Engineer: A tryptophan sits among the strand residues that form this site, on a cupin domain-containing protein from unclassified Pseudoxanthomonas.

The target sequence is MHRNVFLAAGALAIAVSVSSSAQDLVKTAGSGAKVILENDQVRVIELTVAPGKSTGTHTHGDHIIYFLTPGEALLTGPGKKPERRNIPQGHIEWASPVTHDTVNAGSAETRTLIIELKKPES

The starting design, an 87-residue helical minibinder, is NELEIMIAAYEVEIRILTLVISILQTAIEQFQAQLEAAGGADTPEVQEIKRIVAKTKRAKRRLKKVLREAKRDLRETKAALAVQRAQ

How do they meet?

Analyst: The binder's first helix lies across the target's hydrophobic Leu37, Tyr66, Ile92 and Ile115. Its second runs from that tryptophan, Trp94, toward the target loops holding Asp62 and Gln41. All structures and binding verdicts here come from computation, not experiment.

Engineer: What do the binder substitutions Ser22Trp and Ala59Lys do?

Analyst: Predicted affinity is higher, and this candidate becomes the template for further substitutions. On helix 1, Trp22 reaches target Tyr66, where serine has no stable contact. On helix 2, Ala59 only grazes the target, whereas lysine packs against target Gln41, Val42 and Leu117 and hydrogen-bonds to Gln41 and the backbones of Gln41 and Lys118. Either longer side chain could help, though the pose also shifts and sheds some contacts.

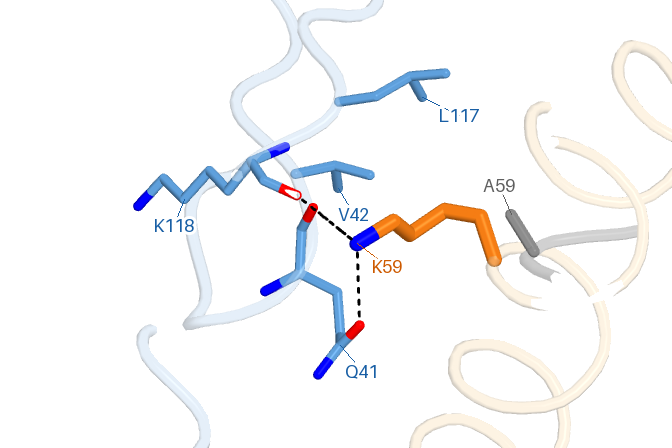
Ala59Lys is shown with the old side chain gray, the new one orange, and target Gln41, Val42, Leu117 and Lys118 blue. The close-ups each come from a single predicted structure, whose polar contacts are dashed; the discussion ignores those that don't recur across predictions.

Engineer: How about Val12Ile, Lys65Tyr and Glu69Ile?

Analyst: Predicted affinity is about the same, so the template stays. None of these positions holds a lasting target contact before or after, which probably leaves the added hydrophobic surface unused.

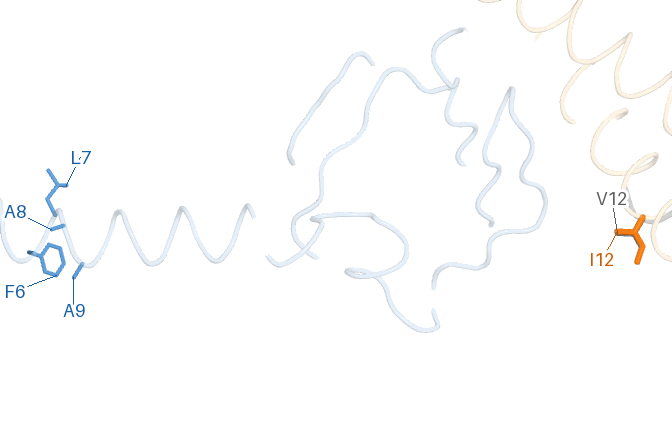
Val12Ile is shown with target Phe6, Leu7, Ala8 and Ala9.

Engineer: And Val12Glu with Ile52His?

Analyst: The candidate is about as likely to bind, by the model, and is not kept. Position 12 remains unengaged. On helix 2, His52 rests against target Trp94 as isoleucine does, adding a hydrogen bond that brings no evident gain.

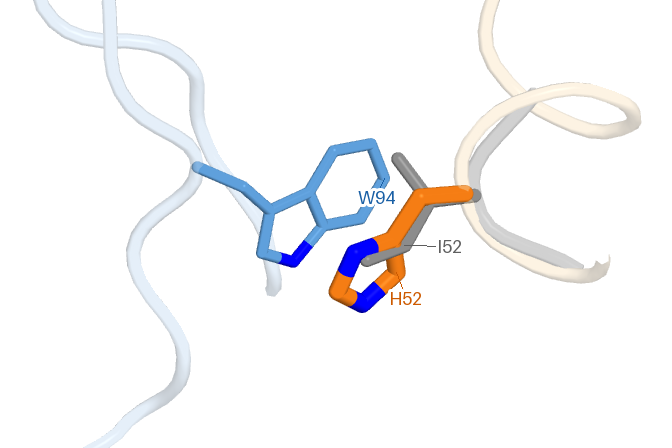
Ile52His is shown beside target Trp94.

Engineer: What comes of Ala9Trp, Phe31Arg and Arg62Tyr?

Analyst: Predicted affinity is far lower, with no reliable placement of the binder. In the template, Ala9 touches target Phe6, Phe31 meets target Trp94, and Arg62 meets target Gln41. Trading an aromatic contact for a charge at 31 could be costly, as could bulk at 9, but the three effects cannot be separated.

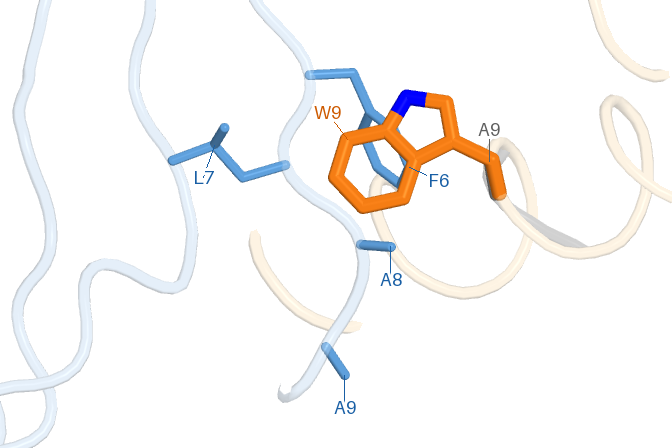
Ala9Trp is overlaid on the template's pose near target Phe6, Leu7, Ala8 and Ala9.

Engineer: What about Val66Ile and Glu69Gln on helix 2?

Analyst: There is little change in predicted affinity, and neither carries forward. The larger Ile66 settles against target Asn39, which valine only brushes, while position 69 stays free. That small loop contact seems to add little.

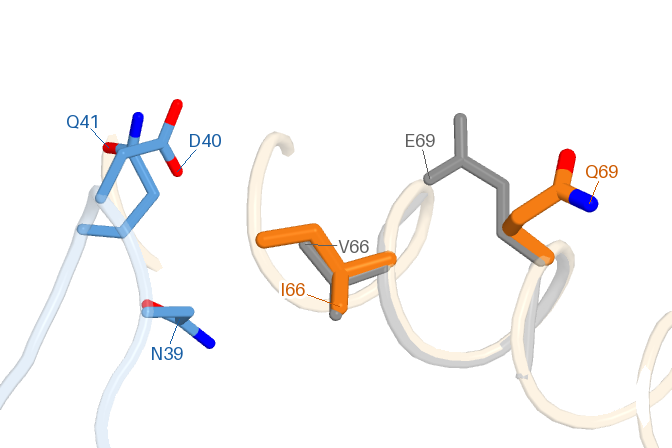
Val66Ile and Glu69Gln are shown near target Asn39, Asp40 and Gln41, with the old binder overlaid on the new pose.

Engineer: How do Val12Ile, Glu13Arg and Leu24Phe fare on helix 1?

Analyst: By the model, this candidate is much less likely to bind, and it has no trustworthy pose. The old contacts do not explain why: Val12 has no steady partner, Glu13 skims target Asn4 and Leu37, and Leu24 skims target Ile64. Charge reversal or crowding by the ring are only guesses.

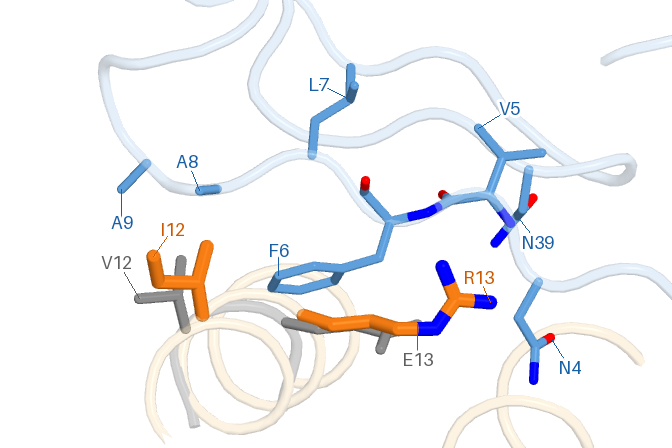
Val12Ile and Glu13Arg are overlaid on the template's pose near target Asn4 through Ala9 and Asn39.

Engineer: And Phe31Glu, Lys59Glu and Leu63Ile?

Analyst: Predicted affinity falls sharply, and no dependable pose emerges. Glutamate cannot donate Lys59's hydrogen bonds to the target backbone, and it is a poor replacement for Phe31's ring against target Trp94. Isoleucine also reshapes the side chain facing target Gln41 and Val42. Any of these may contribute.

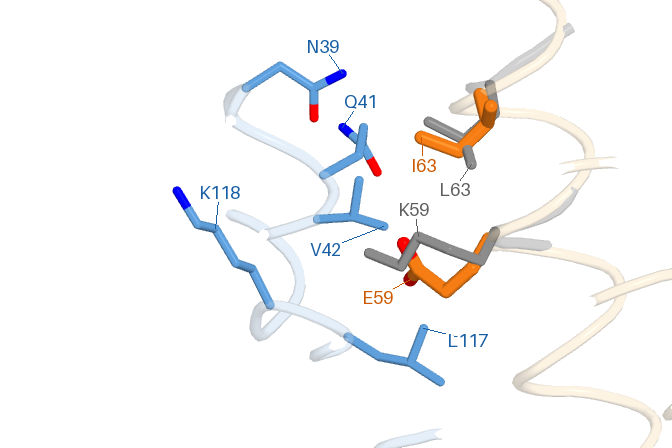
Lys59Glu and Leu63Ile are overlaid on the template's pose beside target Gln41, Val42, Leu117 and Lys118.

Engineer: What happens with Ala27Met, Lys55Trp and Arg62Gly?

Analyst: The candidate is more likely to bind, by the model, and becomes the template. On helix 1, Met27 packs against target Ile64, Ile92 and Trp94, a patch alanine scarcely reaches. On helix 2, Trp55 gives up lysine's salt bridge to target Asp62 but still covers Asp62 and Trp94, adding target Leu117, Lys119 and a hydrogen bond to the Lys118 backbone. Gly62 loses most of arginine's contact with target Gln41. Broader packing plausibly outweighs the losses, though no single substitution can take the credit.

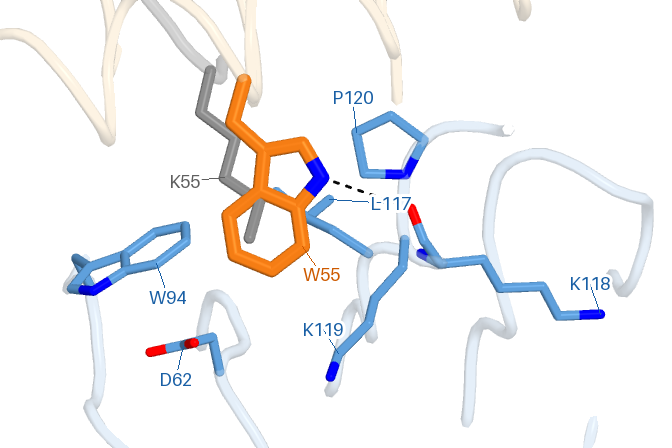
Lys55Trp is shown among target Asp62, Trp94 and Leu117 through Pro120.

Engineer: What about Met27Ile with Ile52Lys?

Analyst: Predicted affinity rises, and both enter the template. Ile27 keeps methionine's partners and adds target Glu93, while Lys52 leans on target Trp94 as isoleucine does. A less flexible side chain may fit better at 27, or lysine may suit the nearby acidic target Asp62, but neither effect is isolated.

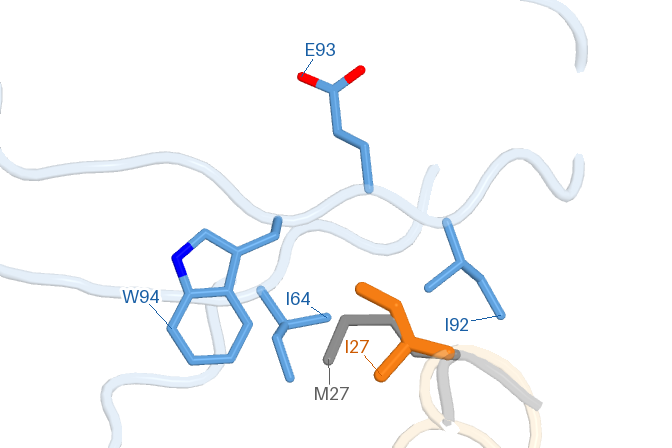
Met27Ile is shown with target Ile64, Ile92, Glu93 and Trp94, with the old binder overlaid on the new pose.

Engineer: And Ile23Thr with Glu69Arg?

Analyst: Modelled affinity holds roughly level, so the template stands. On helix 1, threonine, branched like isoleucine, retains target Tyr66, Ile92 and Ile115. Arg69 finds no partner. Binder Leu19 gains target Leu113, while Lys59 loses its hydrogen bond to target Gln41.

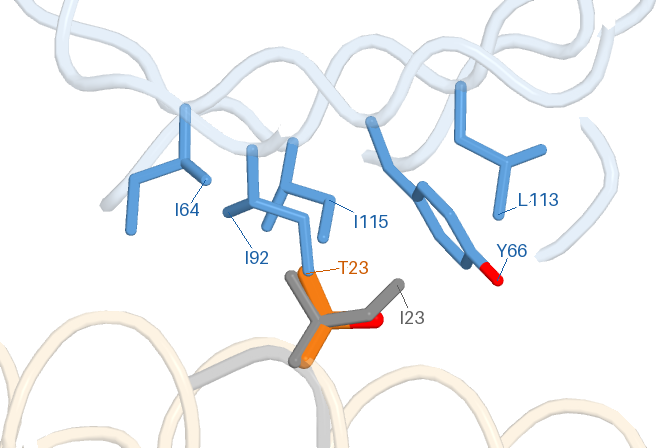
Ile23Thr is shown with target Tyr66, Ile92, Leu113 and Ile115.

Engineer: What do Glu13Lys and Leu63Ala do?

Analyst: They make binding less likely, by the model. On helix 2, alanine loses Leu63's packing against target Gln41 and Val42, while Lys13 loses only a faint touch on target Leu37. Binder Lys59 trades target Leu117 for Val42, and new contacts from binder Leu19 and Gln30 do not compensate. The shortened side chain at 63 is the likelier cause.

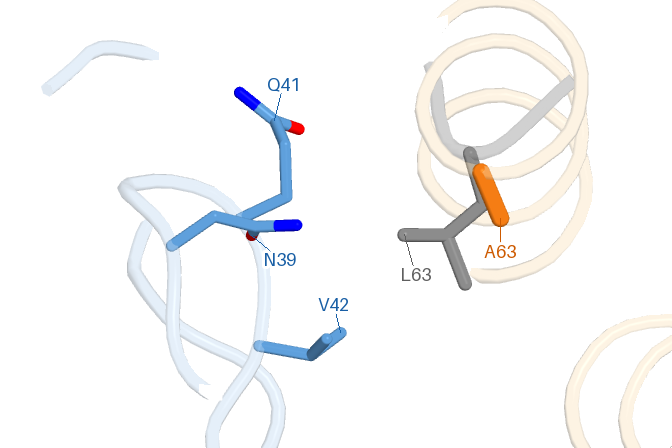
Leu63Ala is shown with target Asn39, Gln41 and Val42.

Engineer: How about Glu13Arg with Ala70Leu?

Analyst: Predicted affinity hardly moves, and neither is adopted. Neither new side chain engages the target steadily, and Lys59's hydrogen bond to target Gln41 drops out. A positive charge at 13 appears tolerable here, which strengthens the suspicion against Leu63Ala.

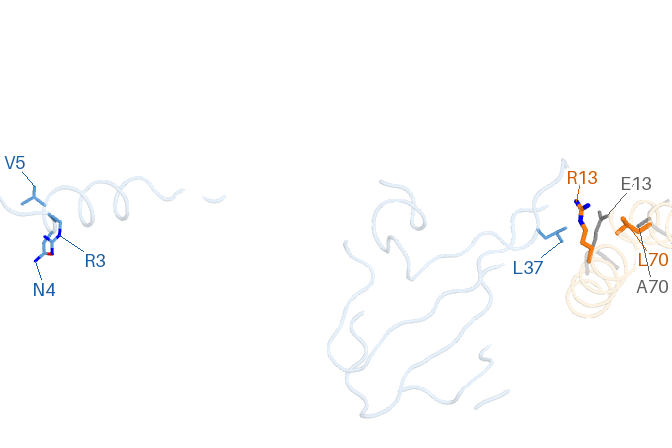
Glu13Arg and Ala70Leu are shown with target Arg3, Asn4, Val5 and Leu37.

Engineer: And Tyr10Phe with Trp22Tyr on helix 1?

Analyst: The model finds binding about equally likely, leaving the template as it is. Position 10 is unengaged either way, and Tyr22 loses tryptophan's packing against target Tyr66 and Ile92. Those contacts therefore look dispensable in this template.

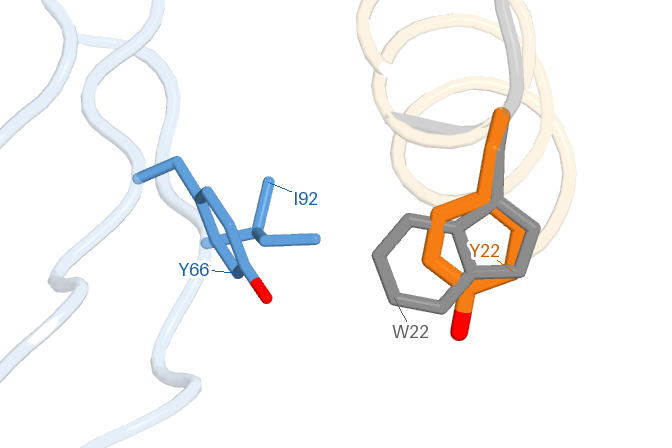
Trp22Tyr is shown beside target Tyr66 and Ile92.

Engineer: What comes of Ile23Val, Leu24Phe and Lys52Leu?

Analyst: Predicted affinity is similar, so none is kept. Val23 and Leu52 preserve their predecessors' contacts. Phe24 packs against target Val42, Ile64, Ile115 and Leu117, where leucine makes only glancing contact. Binder Leu19 gains target Leu113, and Lys59 loses its bond to target Gln41. Phenylalanine fits here, so the earlier steep drop involving it probably depends on that combination or template.

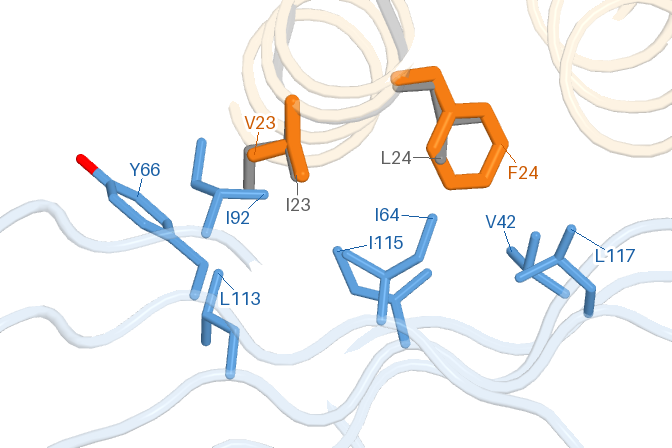
Ile23Val and Leu24Phe are shown with target Val42, Ile64, Tyr66, Ile92, Ile115 and Leu117.

Engineer: How do Lys52Ile and Leu63Ala fare?

Analyst: Predicted affinity is lower. Ile52 still meets target Trp94, but Ala63 hardly reaches target Gln41 and loses Val42. Binder Val20 also leaves target Val44 and Ile115, and Lys59 loses its bond to target Gln41, although Gln30 gains one to the target's Ile92 backbone. Leu63 again appears important, but reverting position 52 may share the blame.

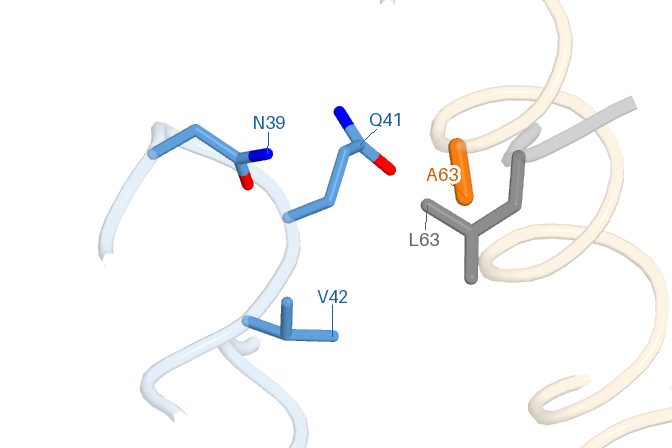
Leu63Ala is shown near target Asn39, Gln41 and Val42.

Engineer: What about Leu17Tyr, Lys52Ile and Lys59Leu?

Analyst: This candidate is less likely to bind, by the model. Tyr17 on helix 1 keeps target Leu37, and Ile52 keeps target Trp94. Leu59 packs against target Gln41, Val42 and Leu117, but its side chain cannot hydrogen-bond to Gln41 or the Lys118 backbone. Binder Leu63 also loses its contacts, while Leu19, Gln30 and Trp55 gain some. Packing alone may not replace lysine's amino group, though the other substitutions cloud that inference.

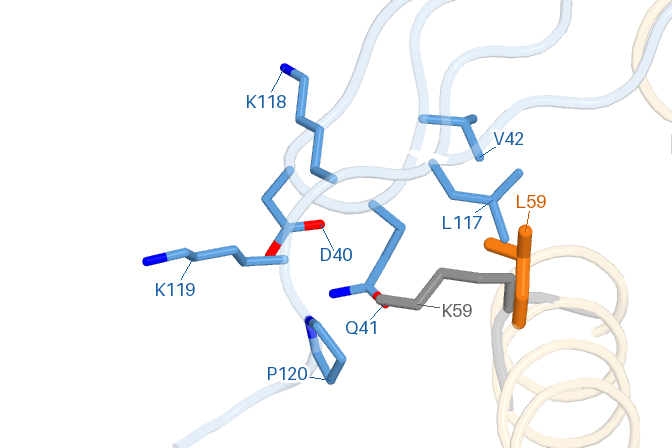
Lys59Leu is shown among target Gln41, Val42, Leu117 and Lys118.

Engineer: Which design is best overall?

Analyst: The template carrying Ser22Trp, Ala27Ile, Ile52Lys, Lys55Trp, Ala59Lys and Arg62Gly. Its predicted affinity is far higher than the starting design's, and its interface is confidently modelled.

Its sequence is NELEIMIAAYEVEIRILTLVIWILQTIIEQFQAQLEAAGGADTPEVQEIKRKVAWTKRKKRGLKKVLREAKRDLRETKAALAVQRAQ

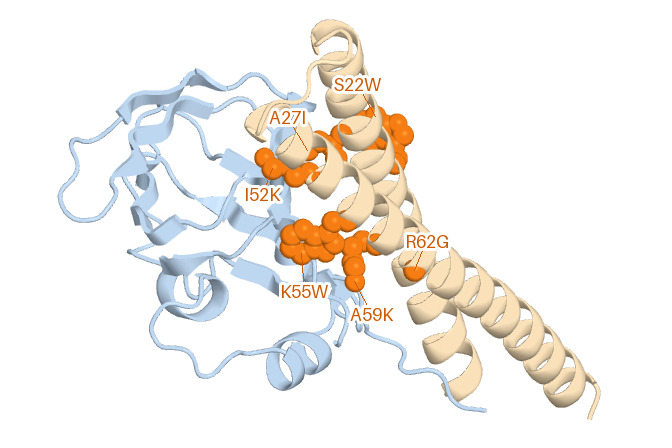
The whole complex shows the target in pale blue and the binder in pale orange, with substituted side chains as orange spheres.

Engineer: What does this target want from a binder?

Analyst: The predictions favor a hydrophobic helix face across the target's strands. Binder Ile16 and Leu17 cover target Leu37, Val20 and Ile23 cover target Ile115, and Ile27 and Phe31 meet target Trp94. On helix 2, they favor a large aromatic at 55 spanning target Trp94 and Leu117, a long hydrogen-bond donor at 59 reaching the target's Lys118 backbone, and leucine at 63 against target Gln41 and Val42. These preferences are inferred from grouped substitutions.

Binder positions 22, 23 and 52 tolerate some variety, and changes at unengaged positions such as 10, 65 and 69 bring no predicted gain. The predictions argue against shrinking Leu63 to alanine, replacing Lys59 with an acidic or purely hydrophobic residue, or putting a charge in place of Phe31.